Antibody variants against the bacillibactin transport regulator

Target, the bacillibactin transport regulator from Solibacillus: MNGLRNAELVDKVVILVEKYSVHGYCLALVEEIIADEYPNYNMIFQQQVGMPVNEYITKVRLHKAEGLLEDTEMDFKEISKMIGMNGYFEFTQLFKRFHGVTPVDYRNQLHKQG

Starting antibody Fv (VH and VL, numbered sequentially along each chain): VH: QVQLQESGPGLVKPSETLSLTCTVSGFSLNNNLIHWVRQAPGKGLEWLGVILALGDTKYNTPFTSRLTISVDTSKNQFSLKLSSVTAADTAVYYCARSQTFPLEHWGQGTLVTVSS VL: EIVLTQSPDFQSVTPKEKVTITCRASQSVGRRLHWYQQKPDQSPKLLIKHASELESGIPSRFSGSGSGTDFTLTINSLEAEDAATYYCQQHRLFLITFGQGTKLEIK

The two are predicted to dock like this:
Amino acid sequence: MNGLRNAELVDKVVILVEKYSVHGYCLALVEEIIADEYPNYNMIFQQQVGMPVNEYITKVRLHKAEGLLEDTEMDFKEISKMIGMNGYFEFTQLFKRFHGVTPVDYRNQLHKQG
Amino acid sequence: QVQLQESGPGLVKPSETLSLTCTVSGFSLNNNLIHWVRQAPGKGLEWLGVILALGDTKYNTPFTSRLTISVDTSKNQFSLKLSSVTAADTAVYYCARSQTFPLEHWGQGTLVTVSS
Amino acid sequence: EIVLTQSPDFQSVTPKEKVTITCRASQSVGRRLHWYQQKPDQSPKLLIKHASELESGIPSRFSGSGSGTDFTLTINSLEAEDAATYYCQQHRLFLITFGQGTKLEIK
Repeated sequence: MNGLRNAELVDKVVILVEKYSVHGYCLALVEEIIADEYPNYNMIFQQQVGMPVNEYITKVRLHKAEGLLEDTEMDFKEISKMIGMNGYFEFTQLFKRFHGVTPVDYRNQLHKQG
Repeated sequence: QVQLQESGPGLVKPSETLSLTCTVSGFSLNNNLIHWVRQAPGKGLEWLGVILALGDTKYNTPFTSRLTISVDTSKNQFSLKLSSVTAADTAVYYCARSQTFPLEHWGQGTLVTVSS
Repeated sequence: EIVLTQSPDFQSVTPKEKVTITCRASQSVGRRLHWYQQKPDQSPKLLIKHASELESGIPSRFSGSGSGTDFTLTINSLEAEDAATYYCQQHRLFLITFGQGTKLEIK
């Protein structure tokens, strides 16, 4: 397996996740499209990107949440739905894990810098 | 303690609409797929379709004109409606849950008989 | 449409024998193949996923192998409780089909 093949895999997965990240079937879609040609896709993706595909999906969802926190006054429950998460608690826990701060604190920090 | 429970009428007249409900608990709806599968008496399993909690669906090709699968997330309920039924639609109907494609948890099934 | 053909349709076996059930797909499905057990009057139960991954809680006498078009479910040292019908299932493009089933009876 060569570096060109690994780069091709990463590109294909990234494109799919960018398009479908907020849908509950995103991981199933990646597996459906990718696993036949790349049976070890998750291991290769983790080696190349530094995280498994399901965590990458979460990262992309949370990045979309950053935009909504910055650009709108949308409440956190509505943000969680918009990014494909089930409810405020899951959103808050994952956001804190990836950013080190809660969504409330993140938005408050933006107001102080403004 | 994932649970799925089918319910609905056991008897439906020909040409009418079969209507079933699957009530679920013990898992997050947001990250799971709900499937409907049926089994005619003495026969094998037949996949009907799948729905996500946000409402996207895919149906098995023979059923696209007659089948509607829907969700009410406030009640943790998924519904199946199959129109214009005939005796060929007599079967045990299951709902089942997956994260991707293996059907990891199944309801107990409910028998629907189509008879005059 | 991808058709899954199982063999045999029916087999009568004695306890402690090794049993092999095959599933052939009409087109390659890669490793998109899963196995289920259905005992009389019960719902199907997932045994094997992705051709060879044993589901949690399933006895180690069950194993799966294959890829592409040819797949095998093996039961080593069959037990009386393994009397059931076994189904293979594939998915491609989110379309799921099942094999016609293999019924095992214990003598």

All structures and binding effects here are predictions from modelled interfaces, not measurements.

1. Q: Can VH p.Phe101Tyr + VL p.Phe94Tyr be regarded as beneficial for engagement of the target? A: No, the pair is predicted to be detrimental. Each mutation adds a hydroxyl to an aromatic ring, in CDR-H3 and CDR-L3 respectively. Neither this variant nor the starting antibody docks reliably, so contacts cannot explain the result. The start remains the parent sequence.

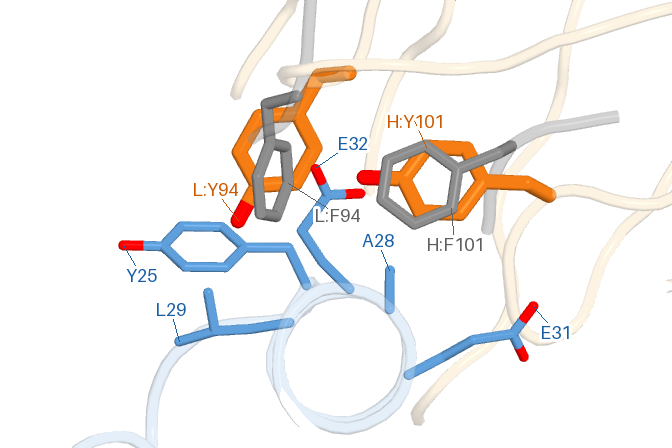
VH p.Phe101Tyr + VL p.Phe94Tyr, with old side chains gray, new ones orange, and target Tyr25, Ala28, Leu29, Glu31 and Glu32 blue. Each close-up shows one of several predicted models, with close polar atoms joined by dashes; the text goes by what most predictions agree on, which may be fewer bonds.

2. Q: Could you tell me whether VH p.Asn30Ser + VH p.Ala53Gly is likely to hurt the interaction? A: No, it is predicted to help greatly. A defined binding mode emerges, in which VH Ser30 in CDR-H1 hydrogen-bonds to target Glu90 and VH Gly53 in CDR-H2 grazes target Gly24. Smaller residues may let both loops settle against the surface, though neither mutation can be credited alone. This becomes the parent sequence.

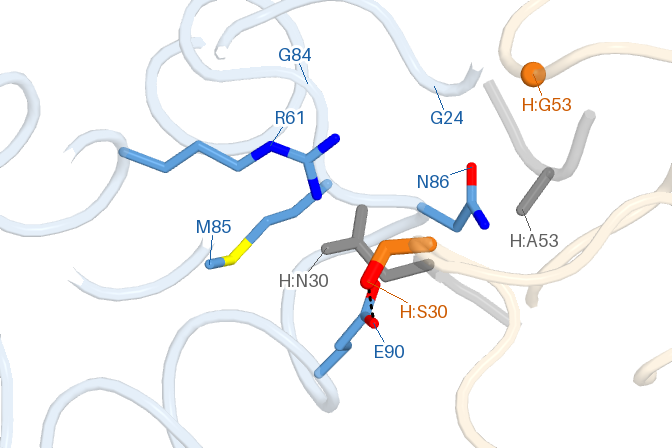
VH p.Asn30Ser + VH p.Ala53Gly near target Gly24, Arg61 and Glu90, with the old binder overlaid on the new pose.

3. Q: If VH p.Leu52Ile + VH p.Thr100Asn + VL p.His50Phe were made, would you call the result a stronger or weaker binder? A: Far weaker, by prediction. In the parent sequence, VH Leu52 rests against target Tyr25 and pairs with its backbone, while VH Thr100 and VL His50 both hydrogen-bond to target Glu31. The variant has no dependable placement, perhaps because both partners of that carboxylate change together. It is dropped.

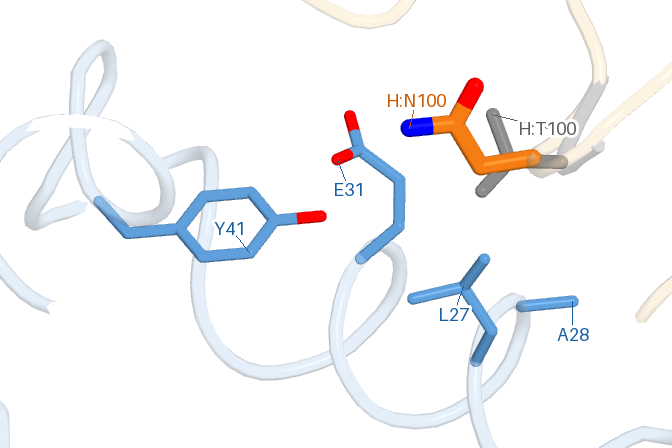
VH p.Thr100Asn with target Leu27, Ala28, Glu31 and Tyr41.

4. Q: Assume VH p.Ser30Gln is introduced. Is binding predicted to drop? A: Yes, it is predicted to drop. The longer side chain trades the bond to target Glu90 for bonds to the backbone of target Val22 and Lys81, and the antibody shifts. New hydrogen bonds elsewhere apparently fail to repay those lost from VH Ser28 to target Glu90 and from VH Thr100 to target Glu31. Serine stays.

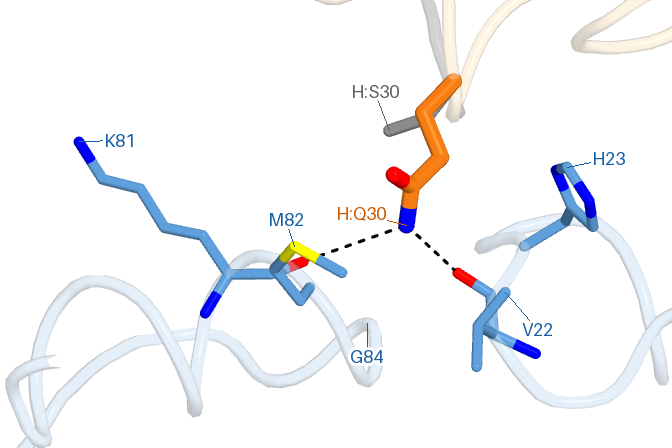
VH p.Ser30Gln near target Val22, His23 and Lys81, with the old binder overlaid on the new pose.

5. Q: Would VH p.Thr100Val be a step backward for this binder? A: Yes, predicted binding worsens sharply. This CDR-H3 threonine nestles against target Leu27, Ala28 and Glu31, hydrogen-bonding to the last. Valine has nearly the same shape, with a methyl replacing the hydroxyl, yet gives no convincing complex. The hydroxyl therefore appears crucial, and threonine is kept.

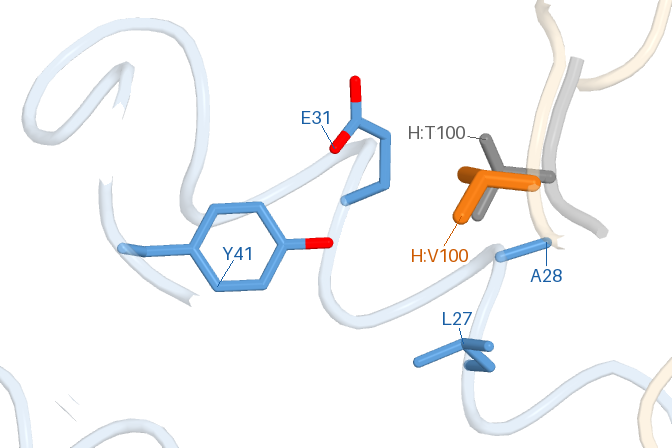
VH p.Thr100Val with target Leu27, Ala28, Glu31 and Tyr41.

6. Q: Can VL p.Gly30Phe be regarded as beneficial for engagement of the target? A: Yes, it is predicted to be beneficial. Glycine at this CDR-L1 position hardly reaches target Asp36, whereas phenylalanine lies against it, probably burying more surface. The mutation joins the parent sequence.

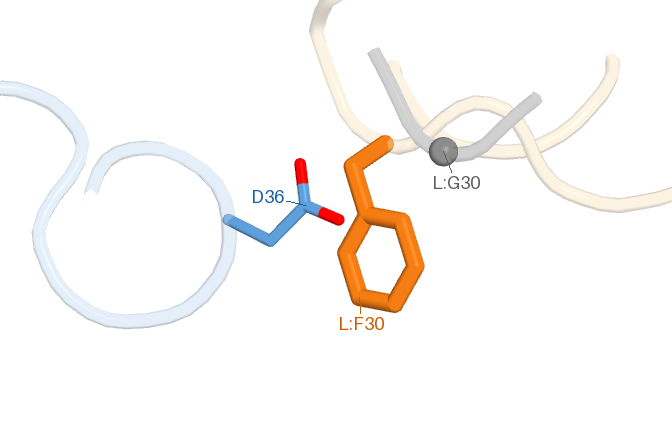
VL p.Gly30Phe with target Asp36.

7. Q: Could you tell me whether VH p.Leu29Ser + VH p.Lys58Arg + VL p.Ala51Val is likely to hurt the interaction? A: No, it is predicted to help. VH Leu29 leans on target Asn86, while its replacement only brushes target Asn54, Thr58, Glu90 and Leu94. Nearby, VH Ser30 gains hydrogen bonds to target Thr58, and VH Phe27 meets target Glu90 as VH Ser28 loses its bond there. The other two mutated positions make no lasting target contact, so a rearranged CDR-H1 is a plausible but unproven cause. All three mutations are carried forward.

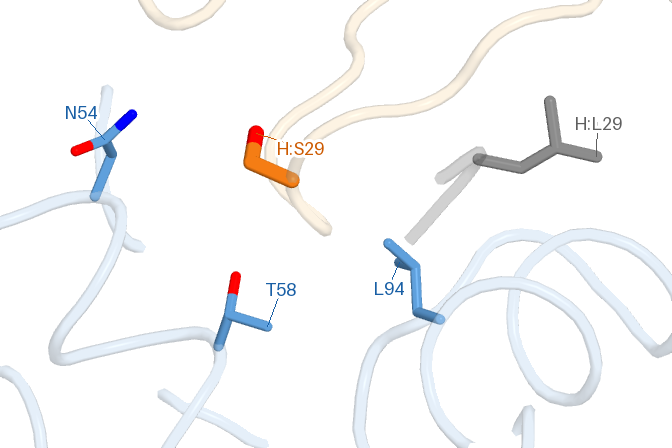
VH p.Leu29Ser near target Asn54, Thr58 and Leu94, with the old binder overlaid on the new pose.

8. Q: If VH p.Ser28Met + VL p.Phe30Arg + VL p.Arg32Phe were made, would the binder be stronger or weaker? A: Much weaker in the prediction. VL Arg32 forms a salt bridge with target Asp36, which phenylalanine exchanges for plain contact with target Glu32. VL Arg30 touches that aspartate without restoring the bridge, and VH Met28 merely skims target Asn86. The lost charge pair probably contributes, and the parent sequence stands.

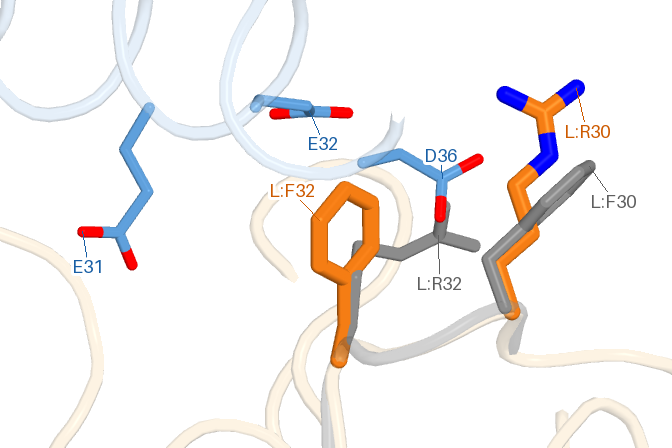
VL p.Phe30Arg + VL p.Arg32Phe near target Glu31, Glu32 and Asp36, with the old binder overlaid on the new pose.

9. Q: Assume VH p.Ser29Leu + VH p.Ser30Asn + VL p.Phe30Arg is introduced. Is binding predicted to drop? A: Yes, it is predicted to drop steeply. With the starting CDR-H1 restored, VH Leu29 returns to target Asn86, and VH Asn30 lacks serine's hydrogen bonds to target Thr58 and Arg61. VL Arg30 gains a salt bridge to target Asp36, apparently too little compensation. None of these mutations is kept.

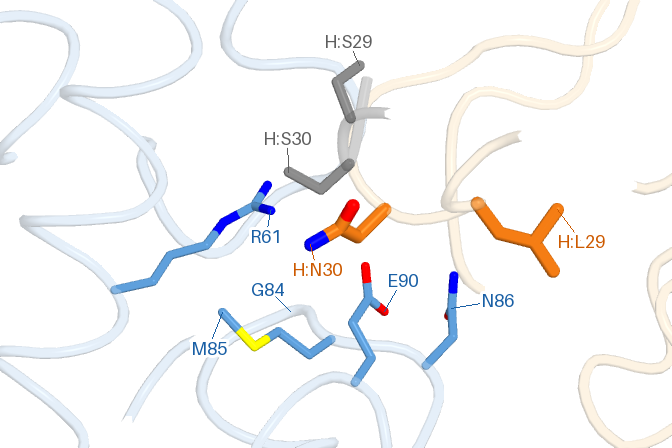
VH p.Ser29Leu + VH p.Ser30Asn near target Arg61, Asn86 and Glu90, with the old binder overlaid on the new pose.

10. Q: Would VL p.Phe30Lys + VL p.Arg32His be a step backward? A: Yes, modelled binding worsens. VL Lys30 takes over the salt bridge to target Asp36, which VL His32 scarcely reaches. Meanwhile VL Arg31 loses contact with target Pro39, and VL Leu93 loses its backbone bond to target Glu32. Relocating the charge seems not to preserve the surrounding fit, and the parent sequence is unchanged.

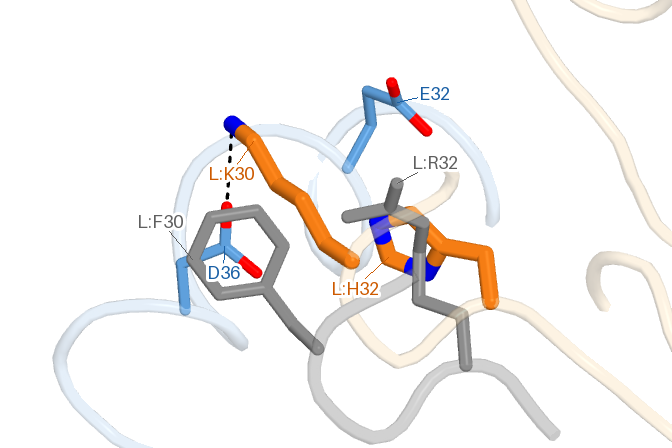
VL p.Phe30Lys + VL p.Arg32His with target Glu32 and Asp36.

11. Q: Can VH p.Leu52Tyr + VL p.His50Tyr + VL p.Arg92His be regarded as beneficial? A: No, the combination is computed to be detrimental. VH Tyr52 still lies against target Tyr25, but its backbone bond moves to target Gly24. VL Tyr50 keeps the bond to target Glu31, and VL position 92 remains marginal. These modest changes explain little, although lost packing of VH Asn31 with target Asn54 and VL Arg31 with target Pro39 may matter. The variant is set aside.

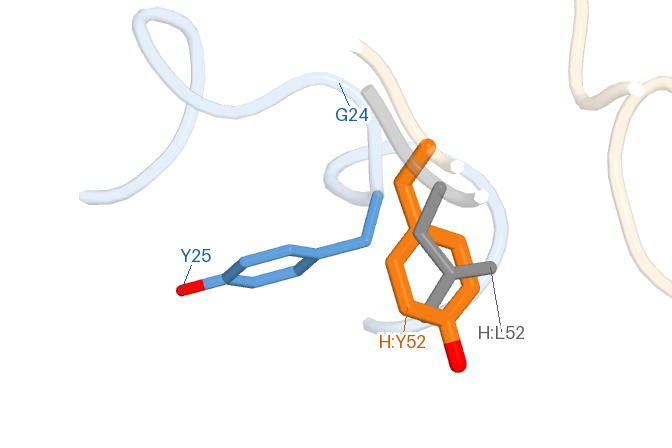
VH p.Leu52Tyr with target Gly24 and Tyr25.

12. Q: Could you tell me whether VH p.Ser30Tyr + VH p.Asp56Gly + VL p.Phe30Leu is likely to hurt the interaction? A: Yes, it is expected to hurt. VH Tyr30 lies against target Thr58 and Leu94 but forfeits serine's side-chain hydrogen bonds, and neighbouring VH Asn31 and Asn32 lose bonds too. VH position 56 has little contact to lose, and VL Leu30 still meets target Asp36, so bulk in CDR-H1 is the likeliest cause. The parent sequence stays.

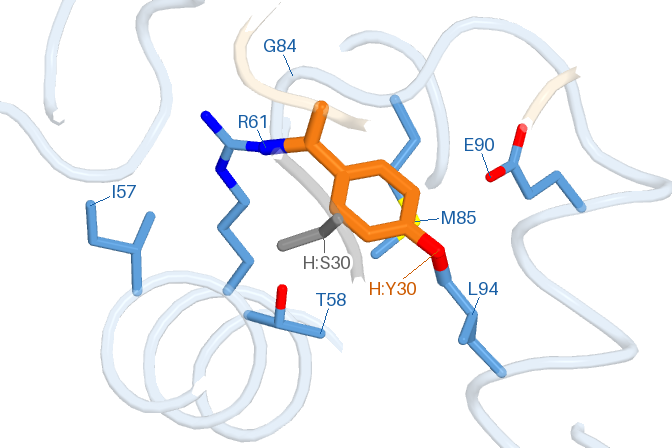
VH p.Ser30Tyr with target Thr58, Arg61, Met85 and Leu94.

13. Q: If VL p.Arg32Lys + VL p.His50Asn + VL p.Leu93Asp were made, would you call the result stronger or weaker? A: Weaker, as modelled. The salt bridge from VL position 32 moves from target Asp36 to Glu32, and VL Asn50 in CDR-L2 fails to bond to target Glu31. VL Asp93 in CDR-L3 puts a negative charge beside target Glu32, where repulsion is likely. Any of these could contribute, and none is retained.

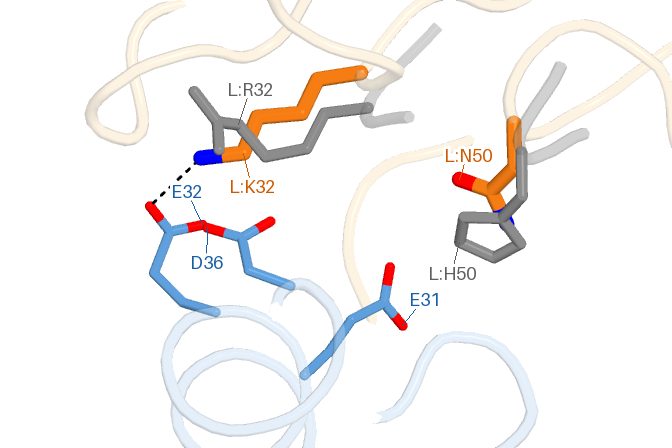
VL p.Arg32Lys + VL p.His50Asn with target Glu31, Glu32 and Asp36.

14. Q: Assume VH p.Thr100Ile is introduced. Is binding predicted to drop? A: Yes, a large drop is predicted. Isoleucine keeps threonine's branching but offers target Glu31 no hydroxyl, and the antibody no longer docks reliably. As with valine, hydrophobic bulk seems no substitute for the hydrogen bond. Threonine remains.

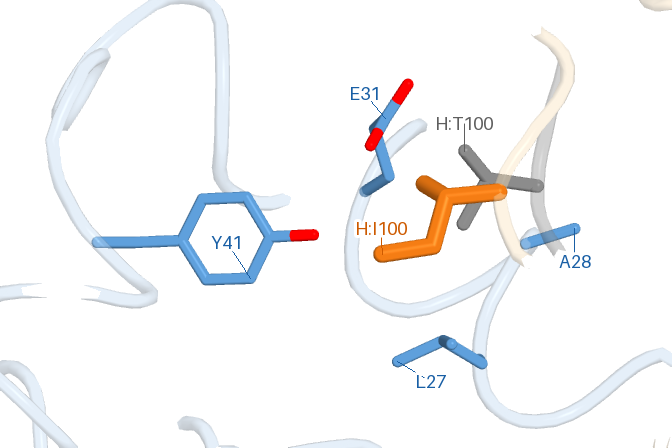
VH p.Thr100Ile near target Leu27, Ala28 and Glu31, with the variant overlaid on the earlier pose.

15. Q: Would VH p.Ser29Thr + VH p.Thr100Ala be a step backward? A: Yes, predicted binding worsens greatly. VH Ala100 keeps contact with target Ala28 but loses target Leu27 and Glu31. VH Thr29 sits lightly by target Asn86, and VH Ser30 loses its bonds to target Thr58. Two loops are disturbed, so the blame cannot be apportioned. Neither mutation is kept.

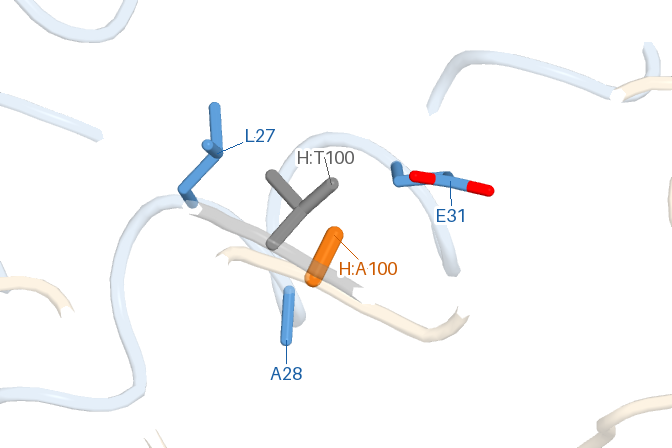
VH p.Thr100Ala with target Leu27, Ala28 and Glu31.

16. Q: Can VH p.Phe27Ser + VH p.Ser29Leu + VH p.Leu52Trp be regarded as beneficial? A: No, it is predicted to be highly detrimental. VH Phe27 covers target Glu90 and Gln93 and bonds through its backbone to target Arg97, whereas serine only grazes target Asn86. VH Leu29 again settles on that asparagine, and VH Ser30 leaves target Thr58. VH Trp52 touches target Tyr25 but loses the backbone pairing. These losses probably add up, and the parent sequence stands.

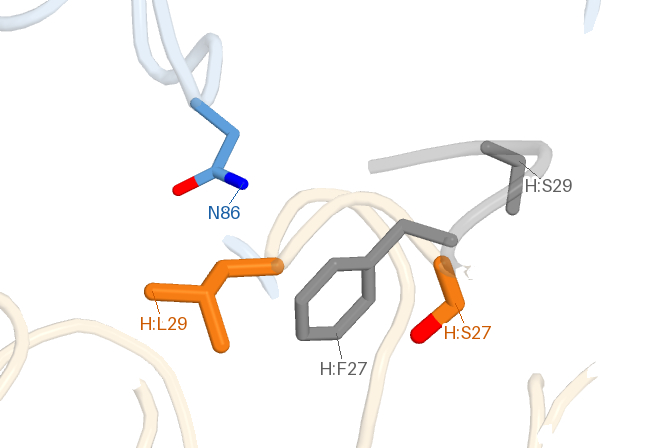
VH p.Phe27Ser + VH p.Ser29Leu near target Asn86, with the old binder overlaid on the new pose.

The best design is variant 7, predicted to bind far better than the start and with a confidently modelled interface. It carries VH p.Leu29Ser + VH p.Asn30Ser + VH p.Ala53Gly + VH p.Lys58Arg + VL p.Gly30Phe + VL p.Ala51Val.

Its sequence: VH: QVQLQESGPGLVKPSETLSLTCTVSGFSSSNNLIHWVRQAPGKGLEWLGVILGLGDTRYNTPFTSRLTISVDTSKNQFSLKLSSVTAADTAVYYCARSQTFPLEHWGQGTLVTVSS VL: EIVLTQSPDFQSVTPKEKVTITCRASQSVFRRLHWYQQKPDQSPKLLIKHVSELESGIPSRFSGSGSGTDFTLTINSLEAEDAATYYCQQHRLFLITFGQGTKLEIK

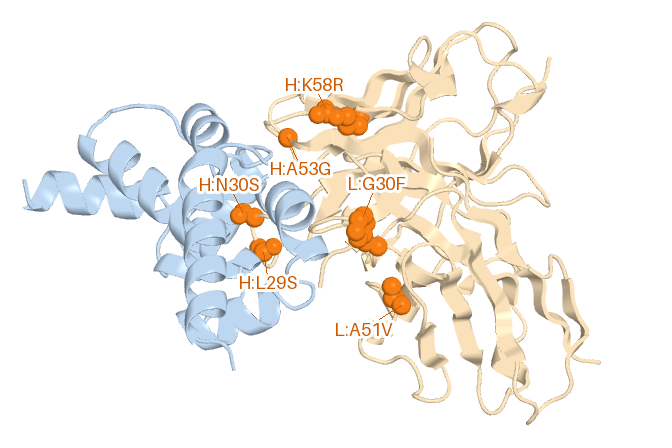
The final complex, with the target pale blue, the binder pale orange, and side chains that differ from the start as orange spheres.

Along the target's acidic helix, the predictions favor hydrogen-bond donors and well-placed positive charge: VH Thr100 and VL His50 for target Glu31, and VL Arg32 for target Asp36, with VL Phe30 adding packing. In CDR-H1 they favor small serines at VH 29 and 30, the latter bonding to target Thr58 and Arg61, alongside an aromatic VH Phe27. In CDR-H2 they favor VH Leu52 paired with target Tyr25, next to VH Gly53.

Single mutations support VH Thr100, VH Ser30 and VL Phe30, while the other preferences rest on combined changes. The predictions argue against nonpolar replacements at VH 100, larger residues at VH 29 and 30, aromatic bulk at VH 52, replacing VL Arg32, and negative charge beside target Glu32.